Biochemist: What are the two sequences?

Structural biologist: The target is a lipocalin-like protein from Mucilaginibacter, possibly one domain of it: MKTNLIKCVAVSTVVIFSACGSESPDGIYVAKWKNEFSVADDTIIIKDNIVTKRTGYQKIRNGKLKPKEWSVQRWRFNDPDSPVIEPGEKEISIGTTTYKLIEP

The starting nanobody, numbered sequentially rather than by an antibody scheme, is: QVQLQESGGGLVQAGGSLRLSCAASGSSIENLPVGWYRQAPGKQREFVAISLGGLIIYAGSVKGRFTISRDNAKNTVYLQMNSLEPEDTAVYYCNVIVGITLYWGQGTQVTVSA

Here is the predicted structure of the unmutated complex.
């Protein structure tokens, strides 16, 4: 069986950074989502393995939107204790939500 | 709908400082992500810094030299640029994210001479 893992181990430290590492999908990603309790706009910034997710949301009470609130979450990309990010073509997914890349 | 206008660019010698301003009109940007990007001749536009309310992220090449700040009363975001070097020469743009829409300013030229 031939795998890239063998090449990474057998090659210099520089190649290990290039071949064995999981690179974060750096960029700015956005989505709108809603559920029974809230509507929201998410902005996700991934840079150098740090994920920052800022959510602007409005709670839904009695069929009416409440004033907008903001929250921020930060974690390291590929941290076992953090949300799983699934990279795709010009997008990422977290759970059932897909975030589209904003290209500068 | 929001409109952004950058200002504060110009010619400066290496080692010098400039403060860029990004003034917004049409909507408040107080709680919105506001970023700074730059484009040098022949290069793609690159990230410089972004403010996410109280959280700030810098590109590695400018960290420690550039500082982003806000003046909510003036609906304005600033980029203080210190210890400028010729490689900082570029057109600097600010942007803001409103919902899922990205709005850009027109840019301001920064030229750093050796």
């Amino acid at each position: 069986m031939k795998t890239n893992l063998i090449k990474c181990v057998a090659v210099s430290t520089v190649v290990i950074f290039s071949a064995c590492g999981s690179e974060s999908p750096d960029g700015i990603y956005v989505a709108k989502w809603k559920n029974e309790f809230s509507v929201a706009d998410d902005t996700i910034i991934i840079k150098d393995n740090i994920v920052t997710k800022r959510t602007g949301y409005q709670k839904i009470r009695n069929g009416k939107l409440k004033p907008k609130e903001w929250s921020v979450q930060r974690w390291r990309f590929n941290d076992p204790d953090s949300p799983v990010i699934e990279p795709g073509e010009k997008e990422i997914s977290i759970g059932t939500t897909t975030y589209k890349l904003i290209e500068p | 709908q929001v409109q952004l206008q950058e200002s504060g660019g110009g010619l400066v010698q290496a080692g010098g400082s400039l403060r860029l301003s990004c003034a917004a009109s049409g909507s408040s940007i107080e709680n919105l992500p506001v970023g700074w990007y730059r484009q040098a001749p022949g290069k793609q536009r690159e990230f410089v810094a972004i403010s996410l309310g109280g959280l700030i992220i810098y590109a590695g090449s400018v960290k420690g030299r550039f500082t982003i700040s806000r003046d909510n009363a003036k609906n304005t975001v600033y980029l203080q640029m210190n210890s400028l070097e010729p490689e900082d020469t570029a057109v600097y743009y600010c942007n803001v994210i409103v919902g899922i829409t990205l709005y850009w300013g027109q840019g301001t030229q920064v030229t750093v001479s050796a």

Biochemist: Where does it sit?

Structural biologist: Mostly on the target's strands. Its CDR1 meets target Arg54 and Trp70, CDR2 covers Ile45, Thr52 and Arg54, and CDR3 reaches Val30, Ala31, Lys32 and Ile102. Every structure and outcome here is computed, with no affinity measurement behind it.

Biochemist: What happens with Pro33 to Tyr in CDR1 and Leu52 to Phe in CDR2?

Structural biologist: The design is expected to be a stronger binder and becomes the incumbent. Proline only grazes the target, whereas tyrosine lies against its hydrophobic Ile28 and Ile45. Phe52 keeps leucine's partners, target Ile45, Thr52 and Arg54. The added packing may explain the gain, though neither mutation appears alone.

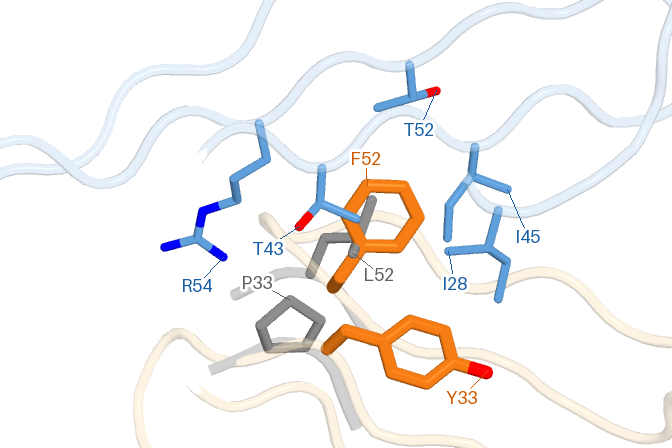
Pro33 to Tyr and Leu52 to Phe near target Ile28, Ile45 and Arg54, with old side chains gray, new ones orange and target residues blue. Only one of the repeated predictions is pictured each time, with dashes for its possible hydrogen bonds; the discussion ignores those that don't recur across predictions.

Biochemist: And Leu32 to Arg in CDR1 with Ile57 to Trp in CDR2?

Structural biologist: That scores above the incumbent, and both carry forward. The broad tryptophan ring keeps target Lys47 and adds Ile45. Arg32 gives up target Trp70 and approaches the similarly charged Arg54, so tryptophan seems the likelier contributor.

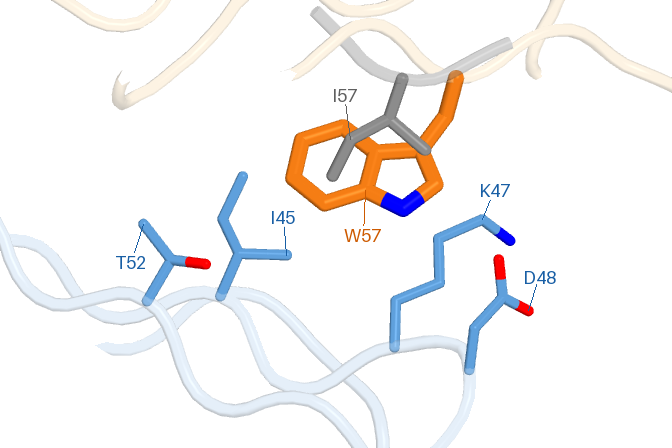
Ile57 to Trp beside target Ile45 and Lys47.

Biochemist: Tyr33 to Leu, with Ile97 to Lys in CDR3?

Structural biologist: It comes out far behind in the prediction, with no reliable pose. The ring on target Ile28 and Ile45 is gone, and a charge replaces the isoleucine against target Ile102. Either could disrupt hydrophobic packing.

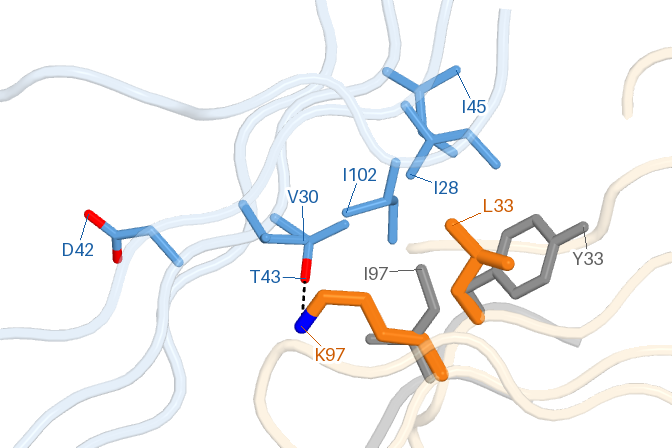
Tyr33 to Leu and Ile97 to Lys near target Ile28, Ile45 and Ile102.

Biochemist: What about Ile50 to Val in CDR2 and Ile97 to Met?

Structural biologist: Together they are predicted to be very harmful. Position 50 barely reaches the target either way. Flexible methionine leaves target Ile102 for Val30 and Thr43, and framework Phe47 loses target Lys47. Hydrophobicity alone may not suffice at 97.

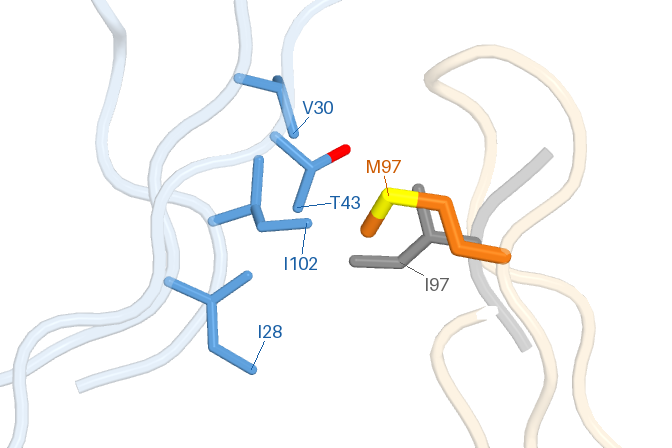
Ile97 to Met among target Val30, Thr43 and Ile102.

Biochemist: Gly54 to Asp and Leu55 to Tyr, both in CDR2?

Structural biologist: The pair is predicted to be harmless but no improvement, so the incumbent stays. Aspartate finds no steady partner. Tyrosine keeps target Arg74 and adds Thr52, but the binder's Gly53 loses its backbone hydrogen bond to Arg74, perhaps cancelling that gain.

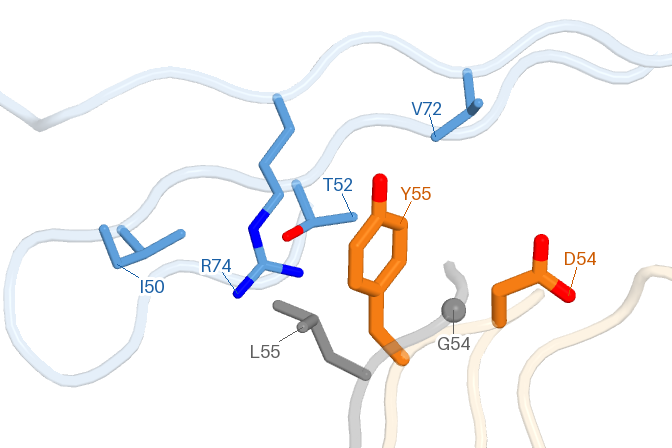
Gly54 to Asp and Leu55 to Tyr near target Thr52 and Arg74.

Biochemist: Suppose Gly54 goes to Thr, and Gly99 to Ile in CDR3.

Structural biologist: That is expected to reduce affinity sharply. Threonine only brushes target Arg54, while isoleucine presses a hydrocarbon against charged target Lys32 and Asp41. The binder's Gly53 hydrogen bond and Phe47 contact both vanish. These loops may need glycine's small size or flexibility.

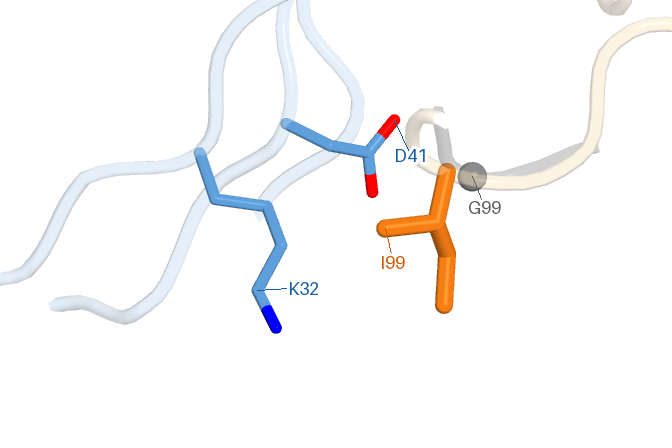
Gly99 to Ile beside target Lys32 and Asp41.

Biochemist: How about Phe52 to Leu, with Val98 to Glu in CDR3?

Structural biologist: This is expected to enhance affinity, and it becomes the incumbent. Leucine covers the same target Thr43, Ile45, Thr52 and Arg54, so a ring looks unnecessary. Neither residue at 98 makes steady contact. The binder's Ile97 gains target Val30, but the contacts explain little else.

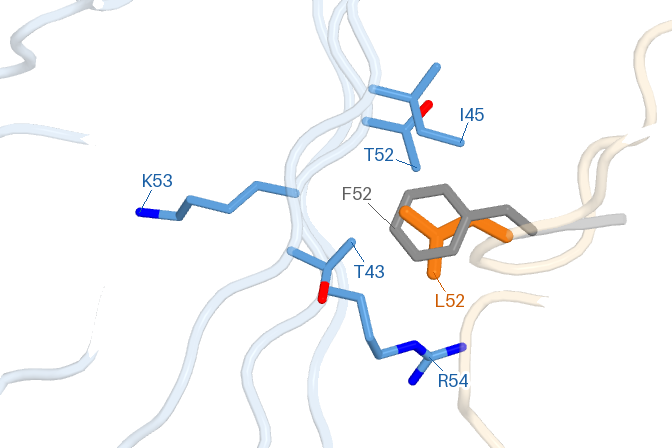
Phe52 to Leu against target Thr43, Ile45, Thr52 and Arg54.

Biochemist: Asn31 to Asp in CDR1, plus Trp57 to Tyr?

Structural biologist: The design scores far below the incumbent and has no dependable placement. A charge replaces the neutral amide on target Trp70, and a smaller ring replaces the one spanning target Ile45 and Lys47. Either could be responsible.

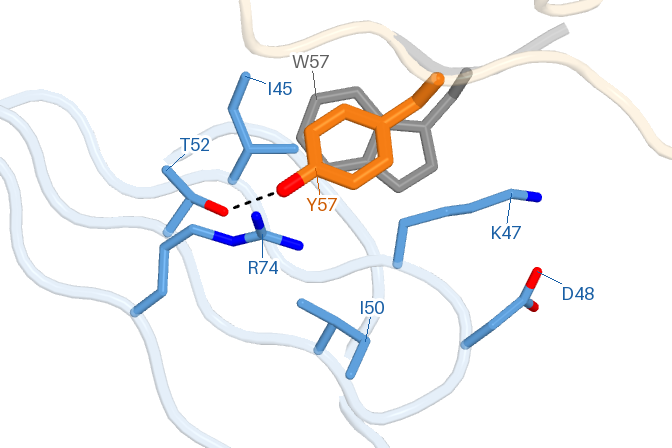
Trp57 to Tyr near target Ile45 and Lys47.

Biochemist: What of Arg32 to Ser and, in CDR2, Gly53 to Tyr?

Structural biologist: That is expected to be a weaker binder. In the incumbent, Arg32 rests on target Trp70, though close to the positive Lys68. Serine sheds both and barely reaches target Arg54. Tyrosine adds packing on target Val72, apparently without compensating.

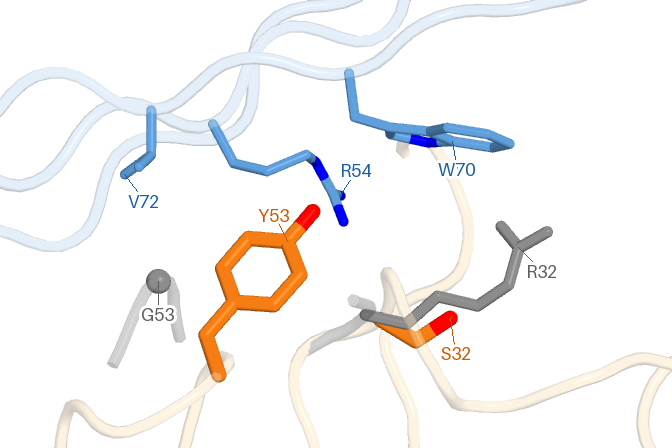
Arg32 to Ser and Gly53 to Tyr near target Arg54, Trp70 and Val72, with the old binder laid onto the new pose.

Biochemist: Tyr33 to Val, with Ile100 to Thr in CDR3?

Structural biologist: It comes out behind in the prediction. Valine keeps target Ile45 but trades Ile28 for Thr43. Threonine still meets target Val30, Ala31 and Lys32, with a smaller, more polar side chain. Both plausibly bury less hydrophobic surface.

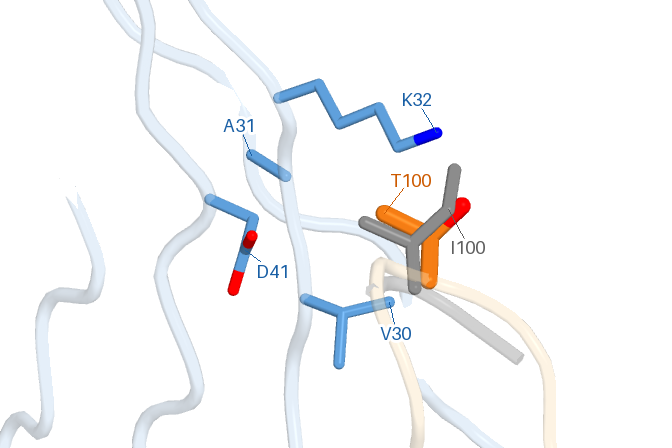
Ile100 to Thr beside target Val30, Ala31 and Lys32.

Biochemist: And Arg32 to Leu alongside Leu102 to Glu in CDR3?

Structural biologist: The combination is predicted to be very harmful, leaving the pose uncertain. Arginine's contact with target Trp70 is removed, and a carboxylate replaces the leucine against target Ile102. Charge beside that hydrophobic residue is the likelier problem.

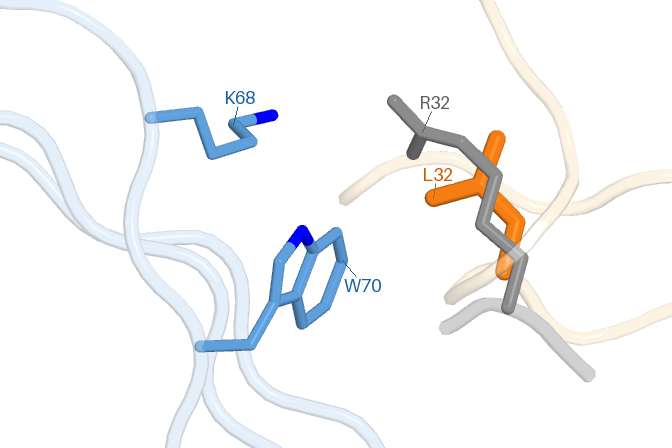
Arg32 to Leu near target Lys68 and Trp70.

Biochemist: Gly53 to Gln and Ile97 to Leu?

Structural biologist: They are expected to reduce affinity greatly. Glutamine reaches target Arg54, while the binder's Arg32 loses Trp70. Leucine, like methionine, sits on target Val30 and Thr43 and abandons Ile102, suggesting that isoleucine's branching matters.

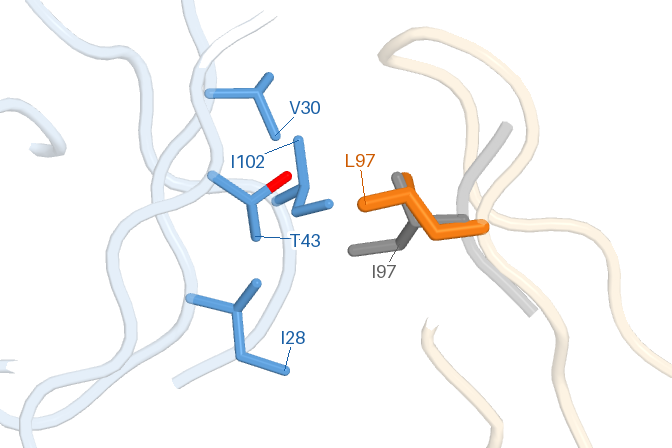
Ile97 to Leu among target Val30, Thr43 and Ile102.

Biochemist: What if Glu30 goes to Trp in CDR1, and Ile100 to Tyr?

Structural biologist: That scores well below the incumbent. Tryptophan settles on target Trp70, and tyrosine adds target Lys100 and a hydrogen bond to the Lys32 backbone. But the binder's Arg32, Tyr33 and Phe47 lose target Trp70, Ile45 and Lys47 respectively. The bulky rings may displace existing packing.

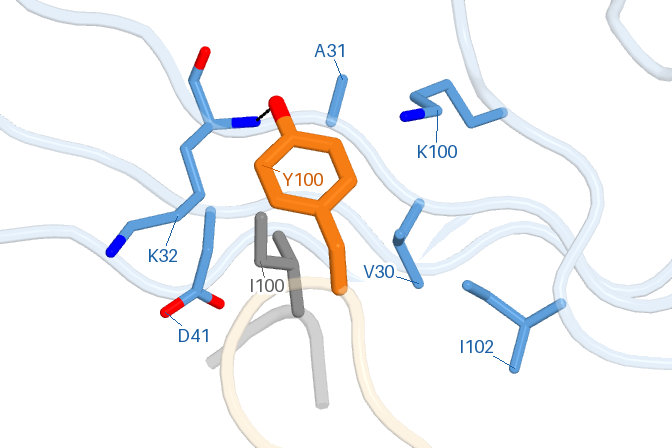
Ile100 to Tyr near target Val30, Lys32 and Lys100.

Biochemist: Ile100 to Phe with Leu102 to Gly?

Structural biologist: A much weaker binder is expected, with no trustworthy pose. Glycine removes the side chain covering target Ile102, and the rigid ring may fit target Val30, Ala31 and Lys32 less well than isoleucine.

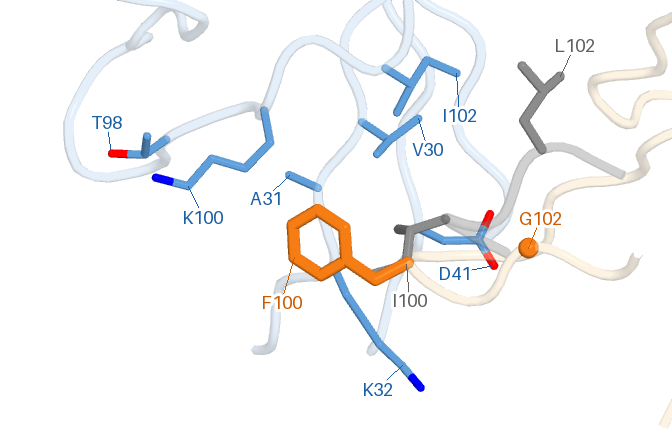
Ile100 to Phe and Leu102 to Gly near target Val30, Lys32 and Ile102.

Biochemist: How do Glu98 to Leu and Ile100 to Thr fare?

Structural biologist: They come out behind in the prediction. Position 98 still has no steady partner. Threonine keeps isoleucine's neighbours, but the binder's Ile97 loses target Ile102, hinting at a subtle shift in CDR3.

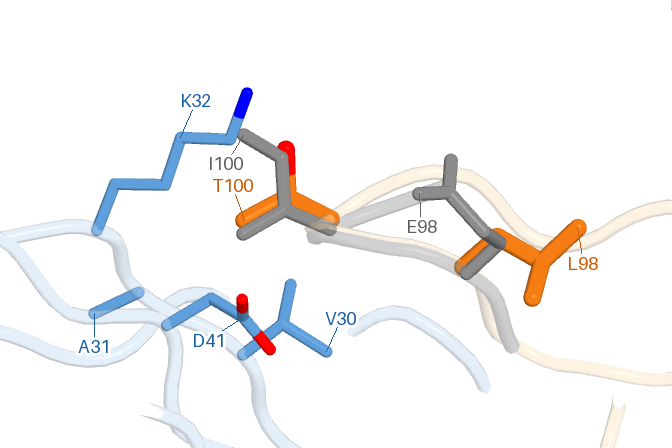
Glu98 to Leu and Ile100 to Thr, with target Val30, Ala31 and Lys32.

Biochemist: And Ile100 to Thr paired with Trp57 to Leu?

Structural biologist: This scores far below the incumbent. Threonine's partners are unchanged, but Leu57 retains only target Lys47, and the binder's Leu55 moves from target Arg74 to Ile45. The drop exceeds that of the other Thr100 designs, suggesting the large ring matters.

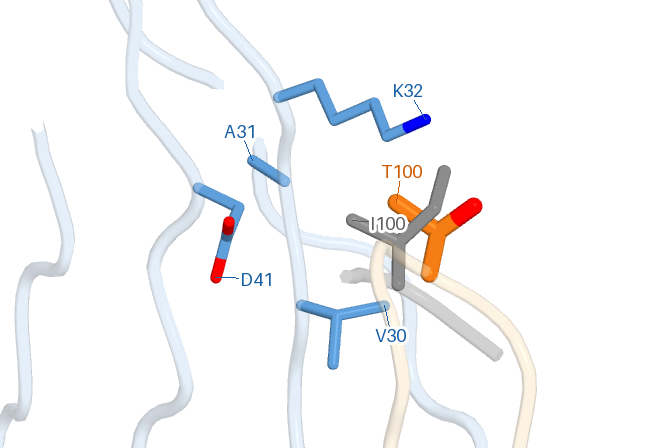
Ile100 to Thr near target Val30, Ala31 and Lys32.

Biochemist: Gly53 to Trp and Gly99 to Lys?

Structural biologist: These are predicted to be very harmful, and no convincing pose emerges. The glycines lie lightly against the target, 53 by Thr52 and Val72, and 99 by Asp41 and Thr43. Large side chains may crowd those spots or distort the loops.

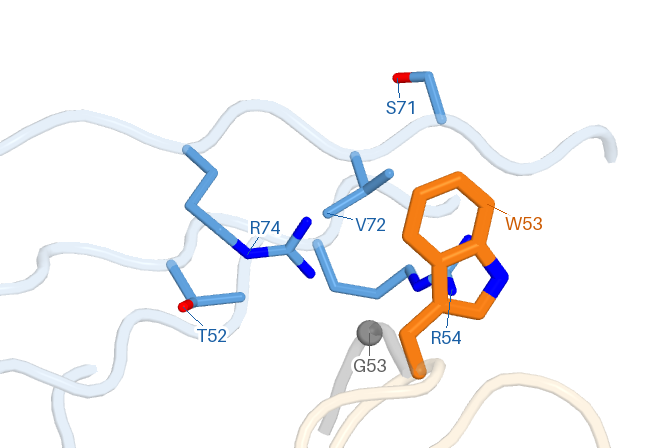
Gly53 to Trp near target Thr52, Val72 and Arg74, with the variant laid onto the earlier design's pose.

Biochemist: What about Glu30 to Met and Leu52 to Gln?

Structural biologist: That is expected to reduce affinity substantially. Methionine hardly touches the target. Glutamine hydrogen-bonds to the target Thr52 backbone but packs only on Ile45 and Arg54, and the binder's Asn31 and Arg32 both lose Trp70. One polar bond seems poor payment for that packing.

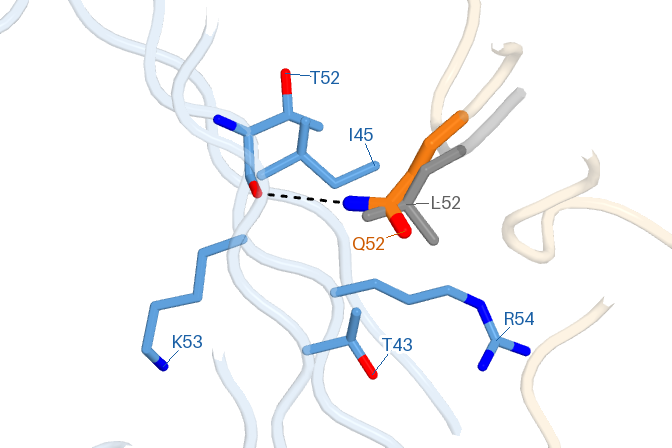
Leu52 to Gln among target Thr43, Ile45, Thr52 and Arg54.

Biochemist: Asn31 to His with Arg32 to Leu?

Structural biologist: The design comes out ahead in the prediction and replaces the incumbent. Histidine keeps target Trp70, offering it an aromatic ring. Leucine barely engages the target but removes the positive charge near its Lys68. Either may help, and this points to Glu102 as the trouble in the earlier pairing with Leu32.

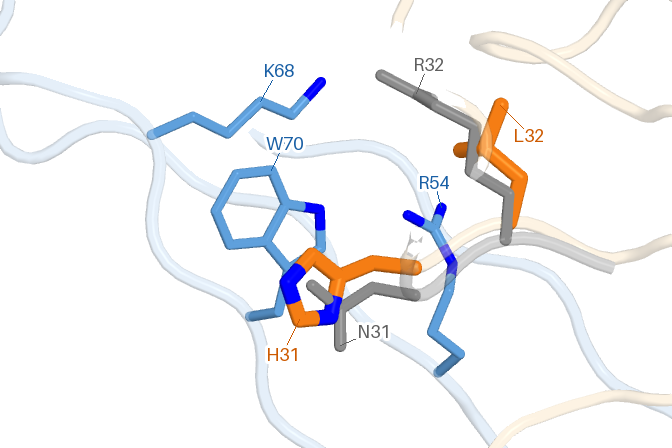
Asn31 to His and Arg32 to Leu near target Arg54, Lys68 and Trp70.

Biochemist: Which design is best overall?

Structural biologist: That one, which scores far above the start and has a confidently modelled interface. Its net mutations are Asn31 to His, Pro33 to Tyr, Ile57 to Trp and Val98 to Glu: QVQLQESGGGLVQAGGSLRLSCAASGSSIEHLYVGWYRQAPGKQREFVAISLGGLIWYAGSVKGRFTISRDNAKNTVYLQMNSLEPEDTAVYYCNVIEGITLYWGQGTQVTVSA

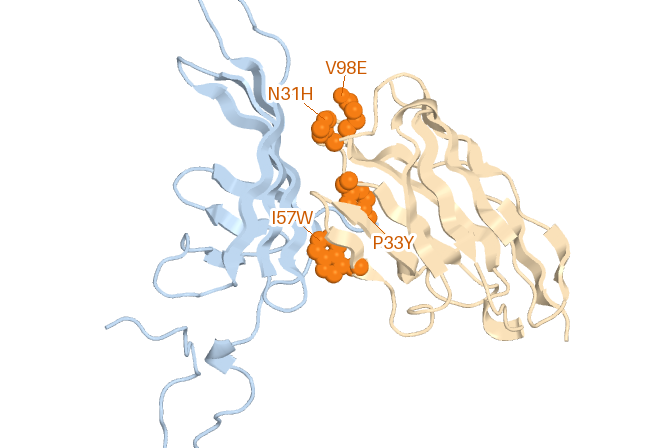
The final complex, with the target pale blue, the binder pale orange and side chains that differ from the start as orange spheres.

Biochemist: So what does this target want?

Structural biologist: The predictions favor hydrophobic packing across its strands, though paired mutations leave individual credit uncertain. They favor large aromatics at binder positions 33 and 57, flanking target Ile45, with leucine at 52 and histidine at 31 against target Trp70. In CDR3, they favor the aliphatic Ile97, Ile100 and Leu102 over target Val30, Ala31 and Ile102.

They also favor keeping binder Gly53, whose backbone bonds to target Arg74, and Gly99. Designs fare worse with charge at 97 or 102, polar side chains at 52 or 100, rings at 100, or smaller residues at 33 and 57. New contacts seem not to pay when they displace established packing.